The binder covered a mixed patch on a glutathione transferase from Branchiostoma. Helices and a loop of the target formed a largely nonpolar surface edged by acidic side chains, and the site extended across further loops to a few basic residues and the end of the chain.

Target sequence: MTPERCGLTRGLSETTSMSEPGKPKLTYFNGRGQAESVRLVLAAAGVEFDEKYVETKDELEKLREGGDLLFLQLPLLEINGVKLVQVGAIVRHVARRAALYGKNNVESAKCDMLAEGARDFNEIFNALPFAPDRSAAEDEIQDNVLPRWLPIFEQALDDNGTGFLVGTGMTFADVALLEPLLTISELYPYALEDYSKLEDFLSYMREVPNLAKYLNSSHRKPPADDKYVELVQGILS

Starting minibinder, 78 residues: MKYRYENKNPEQRLRGELAGAFIARLAPEAIVRVSPSPDGKGVIVDISVPDEDKTAQFLVEALMNQAGGFELKEKKPN

All structures here were predicted, and every outcome was scored from them rather than measured.

At the start, the binder's first helix placed Leu14 and Leu18 against target Leu72 and Gln73, while its Arg25 formed salt bridges with target Glu116 and Asp120. Its second helix laid Phe58, Leu59, Ala62 and Leu63 over the target surface around Ile124, Ala127 and Ala131. Each round made substitutions in the running best binder, which was replaced only when a variant outscored it.

The first round changed Gln12 to Arg, Leu18 to Phe and Phe22 to Asp, and the modelled interaction got stronger. In a binder loop, Arg12 gained hydrogen bonds to the backbone of target Leu236 and Ser237, despite lying near the target's positive Lys57 and Arg64. The larger Phe18 reached target Phe71 as well as Gln73, whereas Asp22 gave up the old ring's contact with target Glu123. All three substitutions were carried forward, their separate contributions unknown.

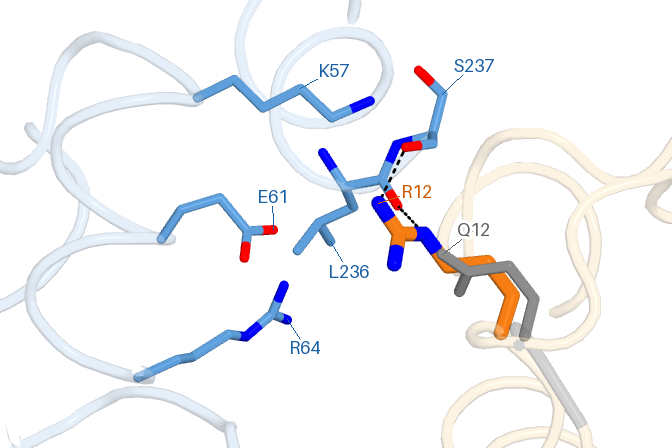
Binder Gln12 to Arg, with the old side chain in gray, the new in orange, and target Lys57, Glu61, Arg64, Leu236 and Ser237 in blue. Each close-up shows one of several predicted models, with close polar atoms joined by dashes; the text follows the consensus of the predictions, so the two can differ.

Lys54 to Asp and Phe58 to Leu, both in the second helix, gave a variant far inferior by the score. No reliable pose emerged. Lys54 had only grazed target Glu140, but Phe58 had nestled among target Ile124, Ala131, Ala137 and Ile141. Reduced nonpolar packing, or a new acid near that glutamate, could have been responsible.

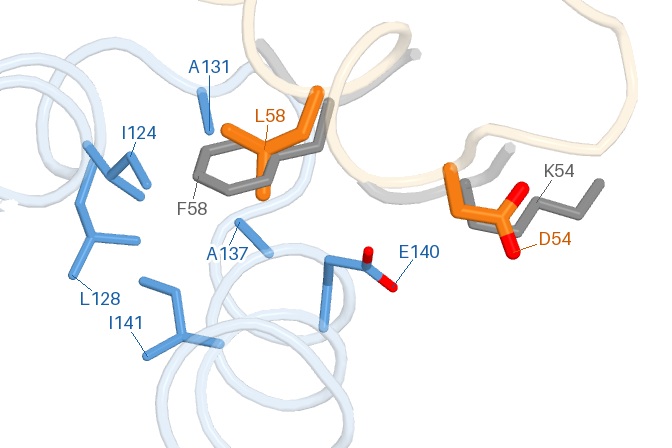
Binder Phe58 to Leu and Lys54 to Asp, with target Ile124, Ala137, Glu140 and Ile141.

Next came Arg12 to Met, Phe58 to Val and Ala62 to Leu, which left the score about level. Met12 lost the arginine's hydrogen bonds, and Val58 reached only target Ala137 and Glu140. Leu62 kept target Ala127 and Ala131 but lost Phe130. Its added bulk may have offset the smaller residue one helical turn away.

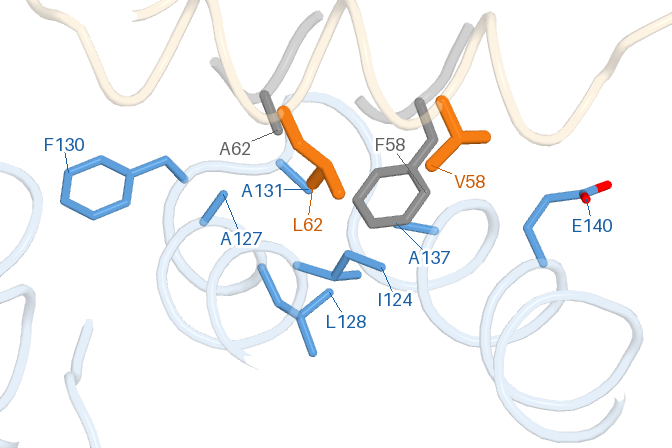
Binder Ala62 to Leu and Phe58 to Val, with target Ala127, Ala131, Ala137 and Glu140.

Together, Arg12 to Tyr, Arg15 to Ala and Ala62 to Asp were expected to reduce affinity sharply. The binder could not be placed with confidence. Both arginines had touched the target's chain end, and Ala62 had faced target Ala127, Phe130 and Ala131. Burying a carboxylate there would probably be costly, although this round did not isolate that effect.

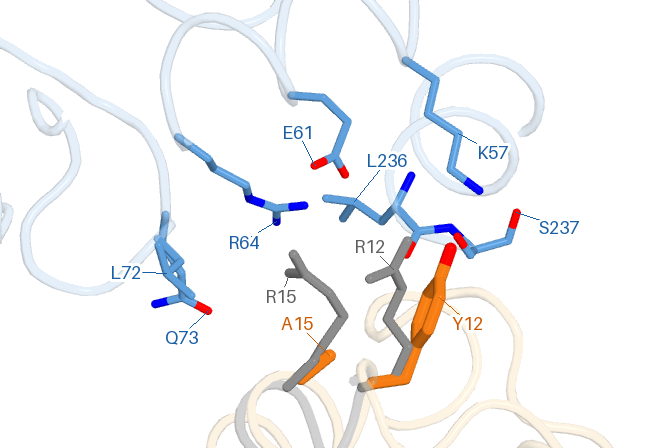
Binder Arg12 to Tyr and Arg15 to Ala, overlaid on the earlier pose, with target Arg64, Leu236 and Ser237.

With Arg25 to Ile, Asn65 to Gln and Gly69 to Asn, the modelled interaction got much weaker. Ile25 could not keep the salt bridges to target Glu116 and Asp120, and Gln65 lost the hydrogen bond to the backbone of target Phe130. Binder Phe18 also lost its packing. A new contact between loop residue Asn69 and target Ser237 apparently could not compensate.

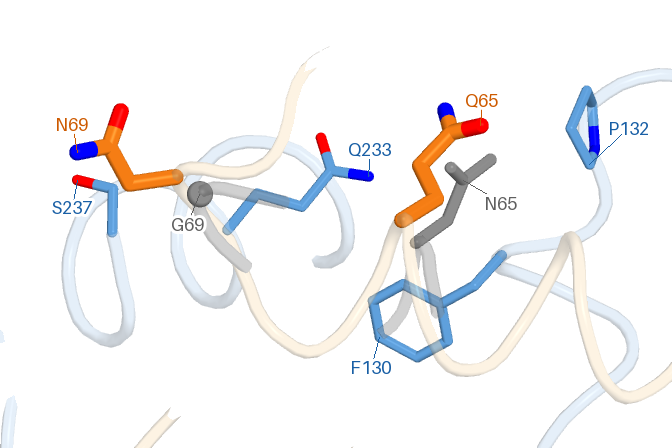
Binder Asn65 to Gln and Gly69 to Asn, with target Phe130, Gln233 and Ser237.

The combination of Leu14 to Lys, Thr55 to Ile and Phe58 to Leu was inferior by the score. Lys14 let go of target Leu72, and Leu58 retained only target Ala137. Ile55 found target Ile124, Asn144 and Val145, but gave up the threonine's hydrogen bonds to target Glu140. The new packing seemed not to repay these losses.

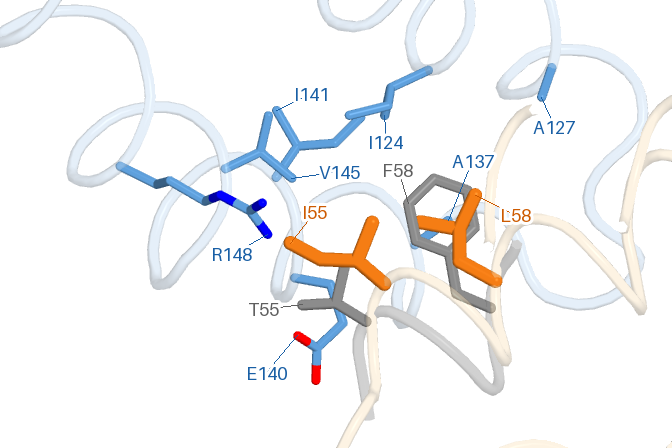
Binder Phe58 to Leu and Thr55 to Ile, with target Ile124, Ala137, Glu140 and Val145.

Changing Phe18 to Arg and Ala67 to Lys made little difference to predicted affinity. Arg18 exchanged the ring's contact with target Phe71 for a hydrogen bond to target Gln73. Position 67, previously just brushing target Leu236, gained a backbone hydrogen bond with target Ser237. Polar contacts may thus have replaced the lost packing.

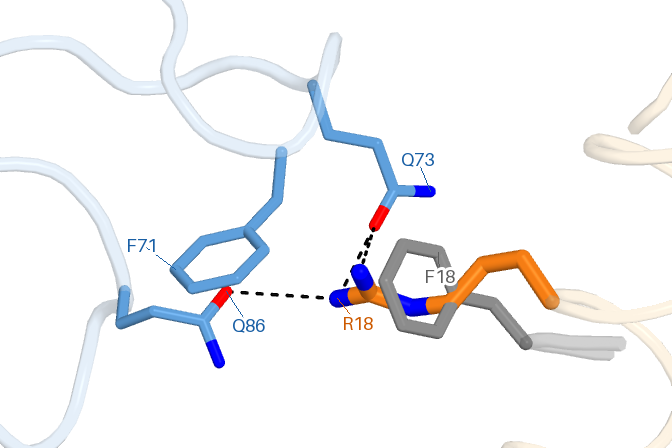
Binder Phe18 to Arg, with target Phe71, Gln73 and Gln86.

Leu59 to Thr with Ala62 to Thr weakened the modelled interaction greatly, leaving no dependable pose. The original residues had covered target Ile124, Ala127, Phe130 and Ala131. Threonine brings a hydroxyl to this nonpolar surface, and its branching near the backbone suits helices poorly; either property might have mattered.

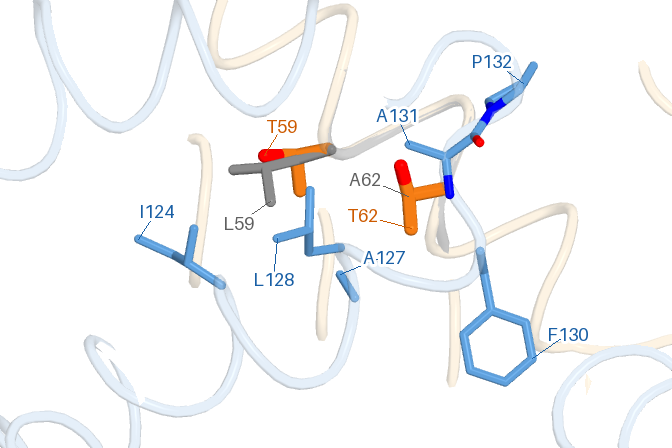
Binder Ala62 to Thr and Leu59 to Thr, overlaid on the earlier pose, with target Ile124, Ala127, Phe130 and Ala131.

Arg15 to Trp, in the first helix, scored about the same as the running best. The arginine had rested on target Leu236, close to the like charge of target Arg64. Tryptophan lay against target Arg64 and Leu72 instead, while binder Phe18 lost target Phe71, suggesting an even trade.

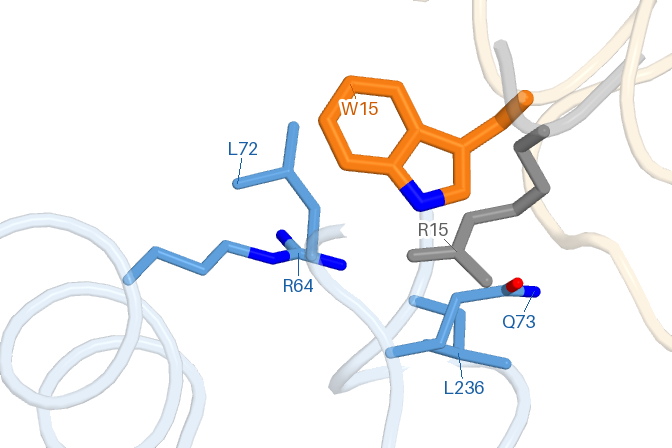
Binder Arg15 to Trp, with target Arg64, Leu72, Gln73 and Leu236.

On its own, Leu59 to Ala was expected to reduce affinity greatly. Leucine had pressed against target Ile124, whereas alanine made no lasting contact. Binder Leu26 picked up that isoleucine without rescuing the score. This single substitution pointed to a need for nonpolar bulk at position 59.

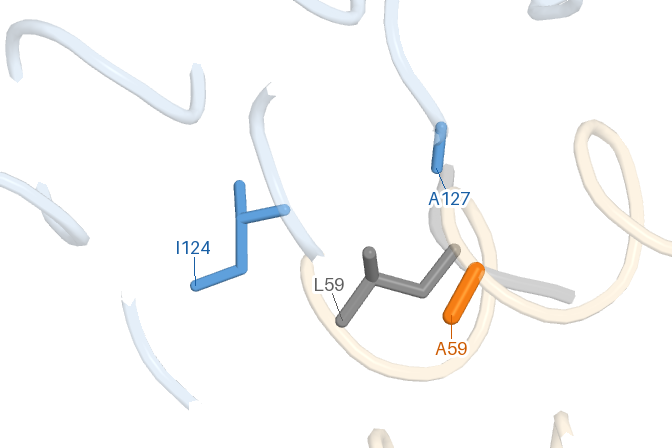
Binder Leu59 to Ala, with target Ile124 and Ala127.

After Asn65 to Glu, the modelled interaction was essentially unchanged. Glutamate lacks the amide donor of asparagine, and the hydrogen bond to the backbone of target Phe130 disappeared. It still touched that residue, reached target Pro132 and hydrogen bonded to target Gln233, which may have sufficed.

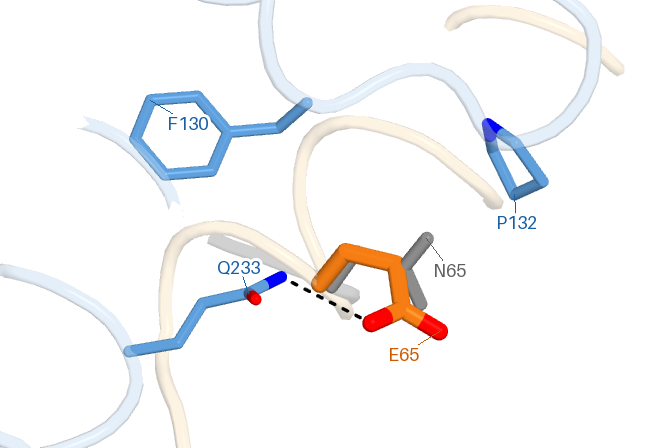
Binder Asn65 to Glu, with target Phe130, Pro132 and Gln233.

A round combining Arg15 to Gln, Arg25 to Pro and Phe58 to Tyr proved inferior by the score. Gln15 hydrogen bonded to the target backbone at Leu236, and Tyr58 did so at Ile124 and Leu128 while keeping much of the ring's packing. Pro25, however, lost the salt bridges and may have strained the first helix, plausibly outweighing those gains.

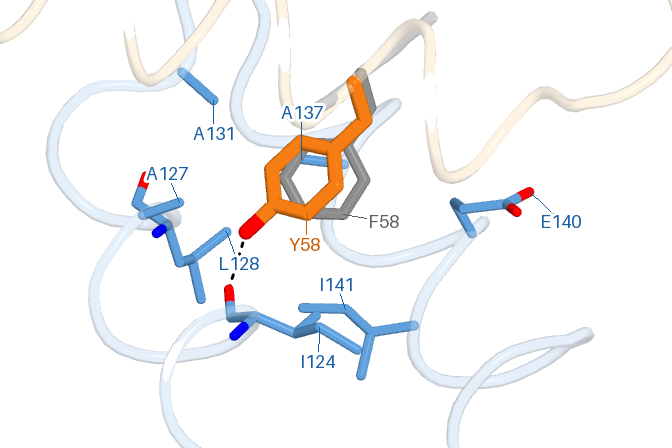
Binder Phe58 to Tyr, with target Ile124, Ala127, Leu128, Ala131 and Ala137.

Arg12 to Gln, Phe18 to Leu and Ala67 to Ile left expected affinity about where it was. Gln12 lost the hydrogen bonds to the target's chain end, Leu18 only skimmed target Phe71 and Gln73, and Ile67 stayed at the fringe. Since two starting residues had returned, Arg12 and Phe18 appeared dispensable, at least alongside Ile67.

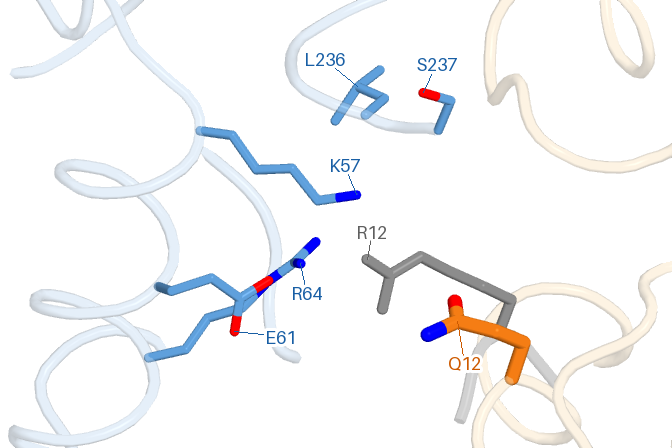
Binder Arg12 to Gln, with target Lys57, Arg64, Leu236 and Ser237.

When the binder's Glu61 was changed to Trp, the modelled interaction got far weaker. Both side chains reached from the second helix to target Pro132. Binder Arg25 came near the like charge of target Arg119, but the contacts did not explain so large a loss.

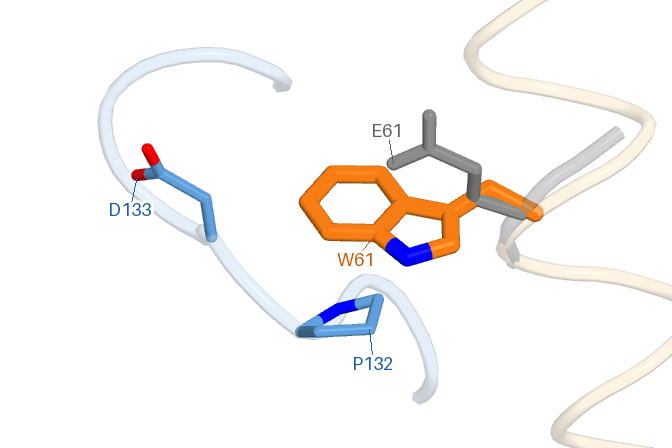
Binder Glu61 to Trp, with target Pro132 and Asp133.

Gln66 to Met, late in the second helix, was expected to enhance affinity. Both residues lay against target Phe130, so the likely difference was chemical: methionine offers an aromatic ring a flexible, nonpolar partner, without the cost of stripping water from an amide. Met66 joined the running best.

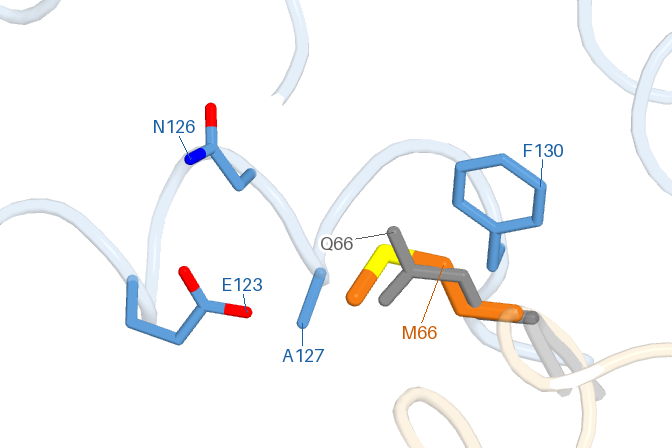
Binder Gln66 to Met, with target Glu123, Asn126, Ala127 and Phe130.

At the next position, Ala67 to Val was far inferior by the score. Alanine had scarcely reached target Leu236, and valine only brushed target Leu236 and Ser237. These contacts left the result unexplained. Size or branching alone was no answer either, since lysine and isoleucine had been tolerated in earlier combinations.

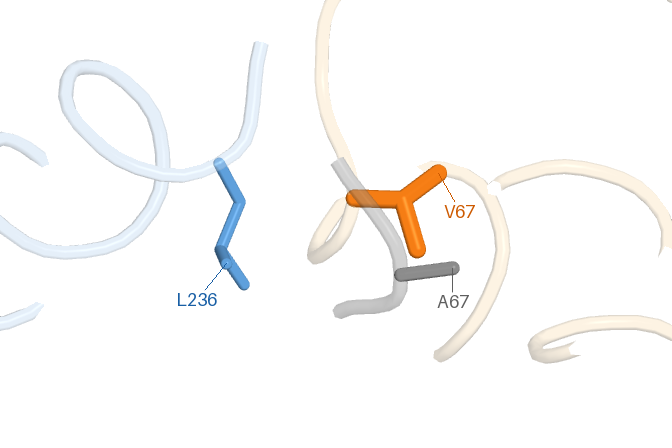
Binder Ala67 to Val, with target Leu236.

Arg15 to Gln and Asp22 to Lys made the modelled interaction stronger. Gln15 gave up the arginine's contacts with target Gln73 and Leu236. Asp22 had sat near the likewise negative target Glu123, whereas Lys22 lay against it and formed a salt bridge. Turning repulsion into attraction was a plausible reason, although neither substitution was tested alone. Both were kept.

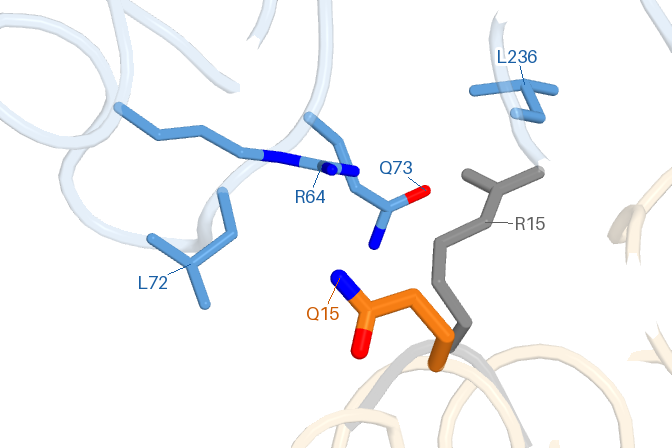
Binder Arg15 to Gln, with target Arg64, Leu72, Gln73 and Leu236.

Asn65 to Tyr brought no clear change in score. The ring spread over target Phe130, Val229 and Gln233, perhaps balancing the lost hydrogen bond to the backbone of target Phe130. The running best retained Asn65.

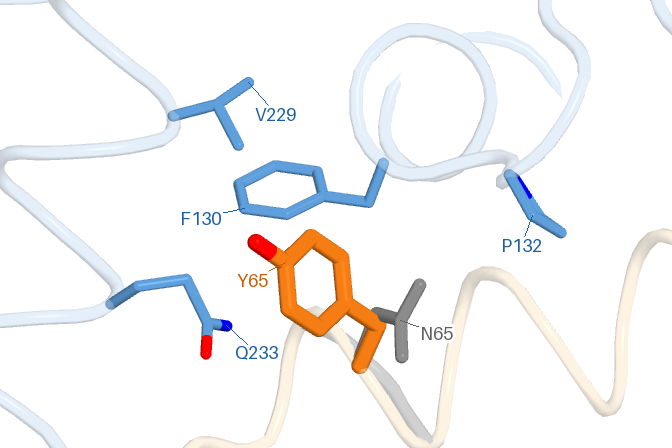
Binder Asn65 to Tyr, with target Phe130, Pro132, Val229 and Gln233.

The best design overall carried Gln12 to Arg, Arg15 to Gln, Leu18 to Phe, Phe22 to Lys and Gln66 to Met. It was far superior to the start by the score, and its interface was predicted with confidence.

Final sequence: MKYRYENKNPERRLQGEFAGAKIARLAPEAIVRVSPSPDGKGVIVDISVPDEDKTAQFLVEALMNMAGGFELKEKKPN

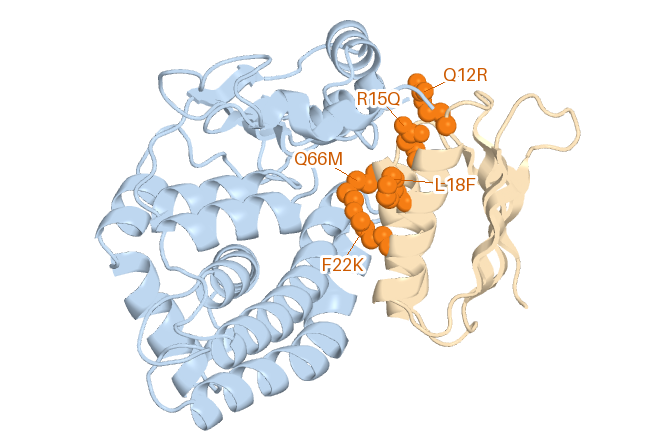
The whole final complex, with the target in pale blue, the binder in pale orange and side chains that differ from the start as orange spheres.

Against this target, the predictions favored a nonpolar face on the binder's second helix: leucine at 59 against target Ile124, methionine at 66 against target Phe130, and a nonpolar residue at 62 over target Ala127 and Ala131. Phenylalanine at 58 and a threonine at 55 bonded to target Glu140 were retained, though both were tested only in combinations. On the first helix, the predictions favored positive side chains, with Lys22 facing target Glu123 and Arg25 facing target Glu116 and Asp120, again on evidence from combined substitutions. Binder positions 12, 15, 18 and 65 accepted varied chemistry. The clearest changes to avoid in the binder were alanine at 59, tryptophan at 61 and valine at 67, and variants that put a polar residue at 62 or removed Arg25 also scored poorly.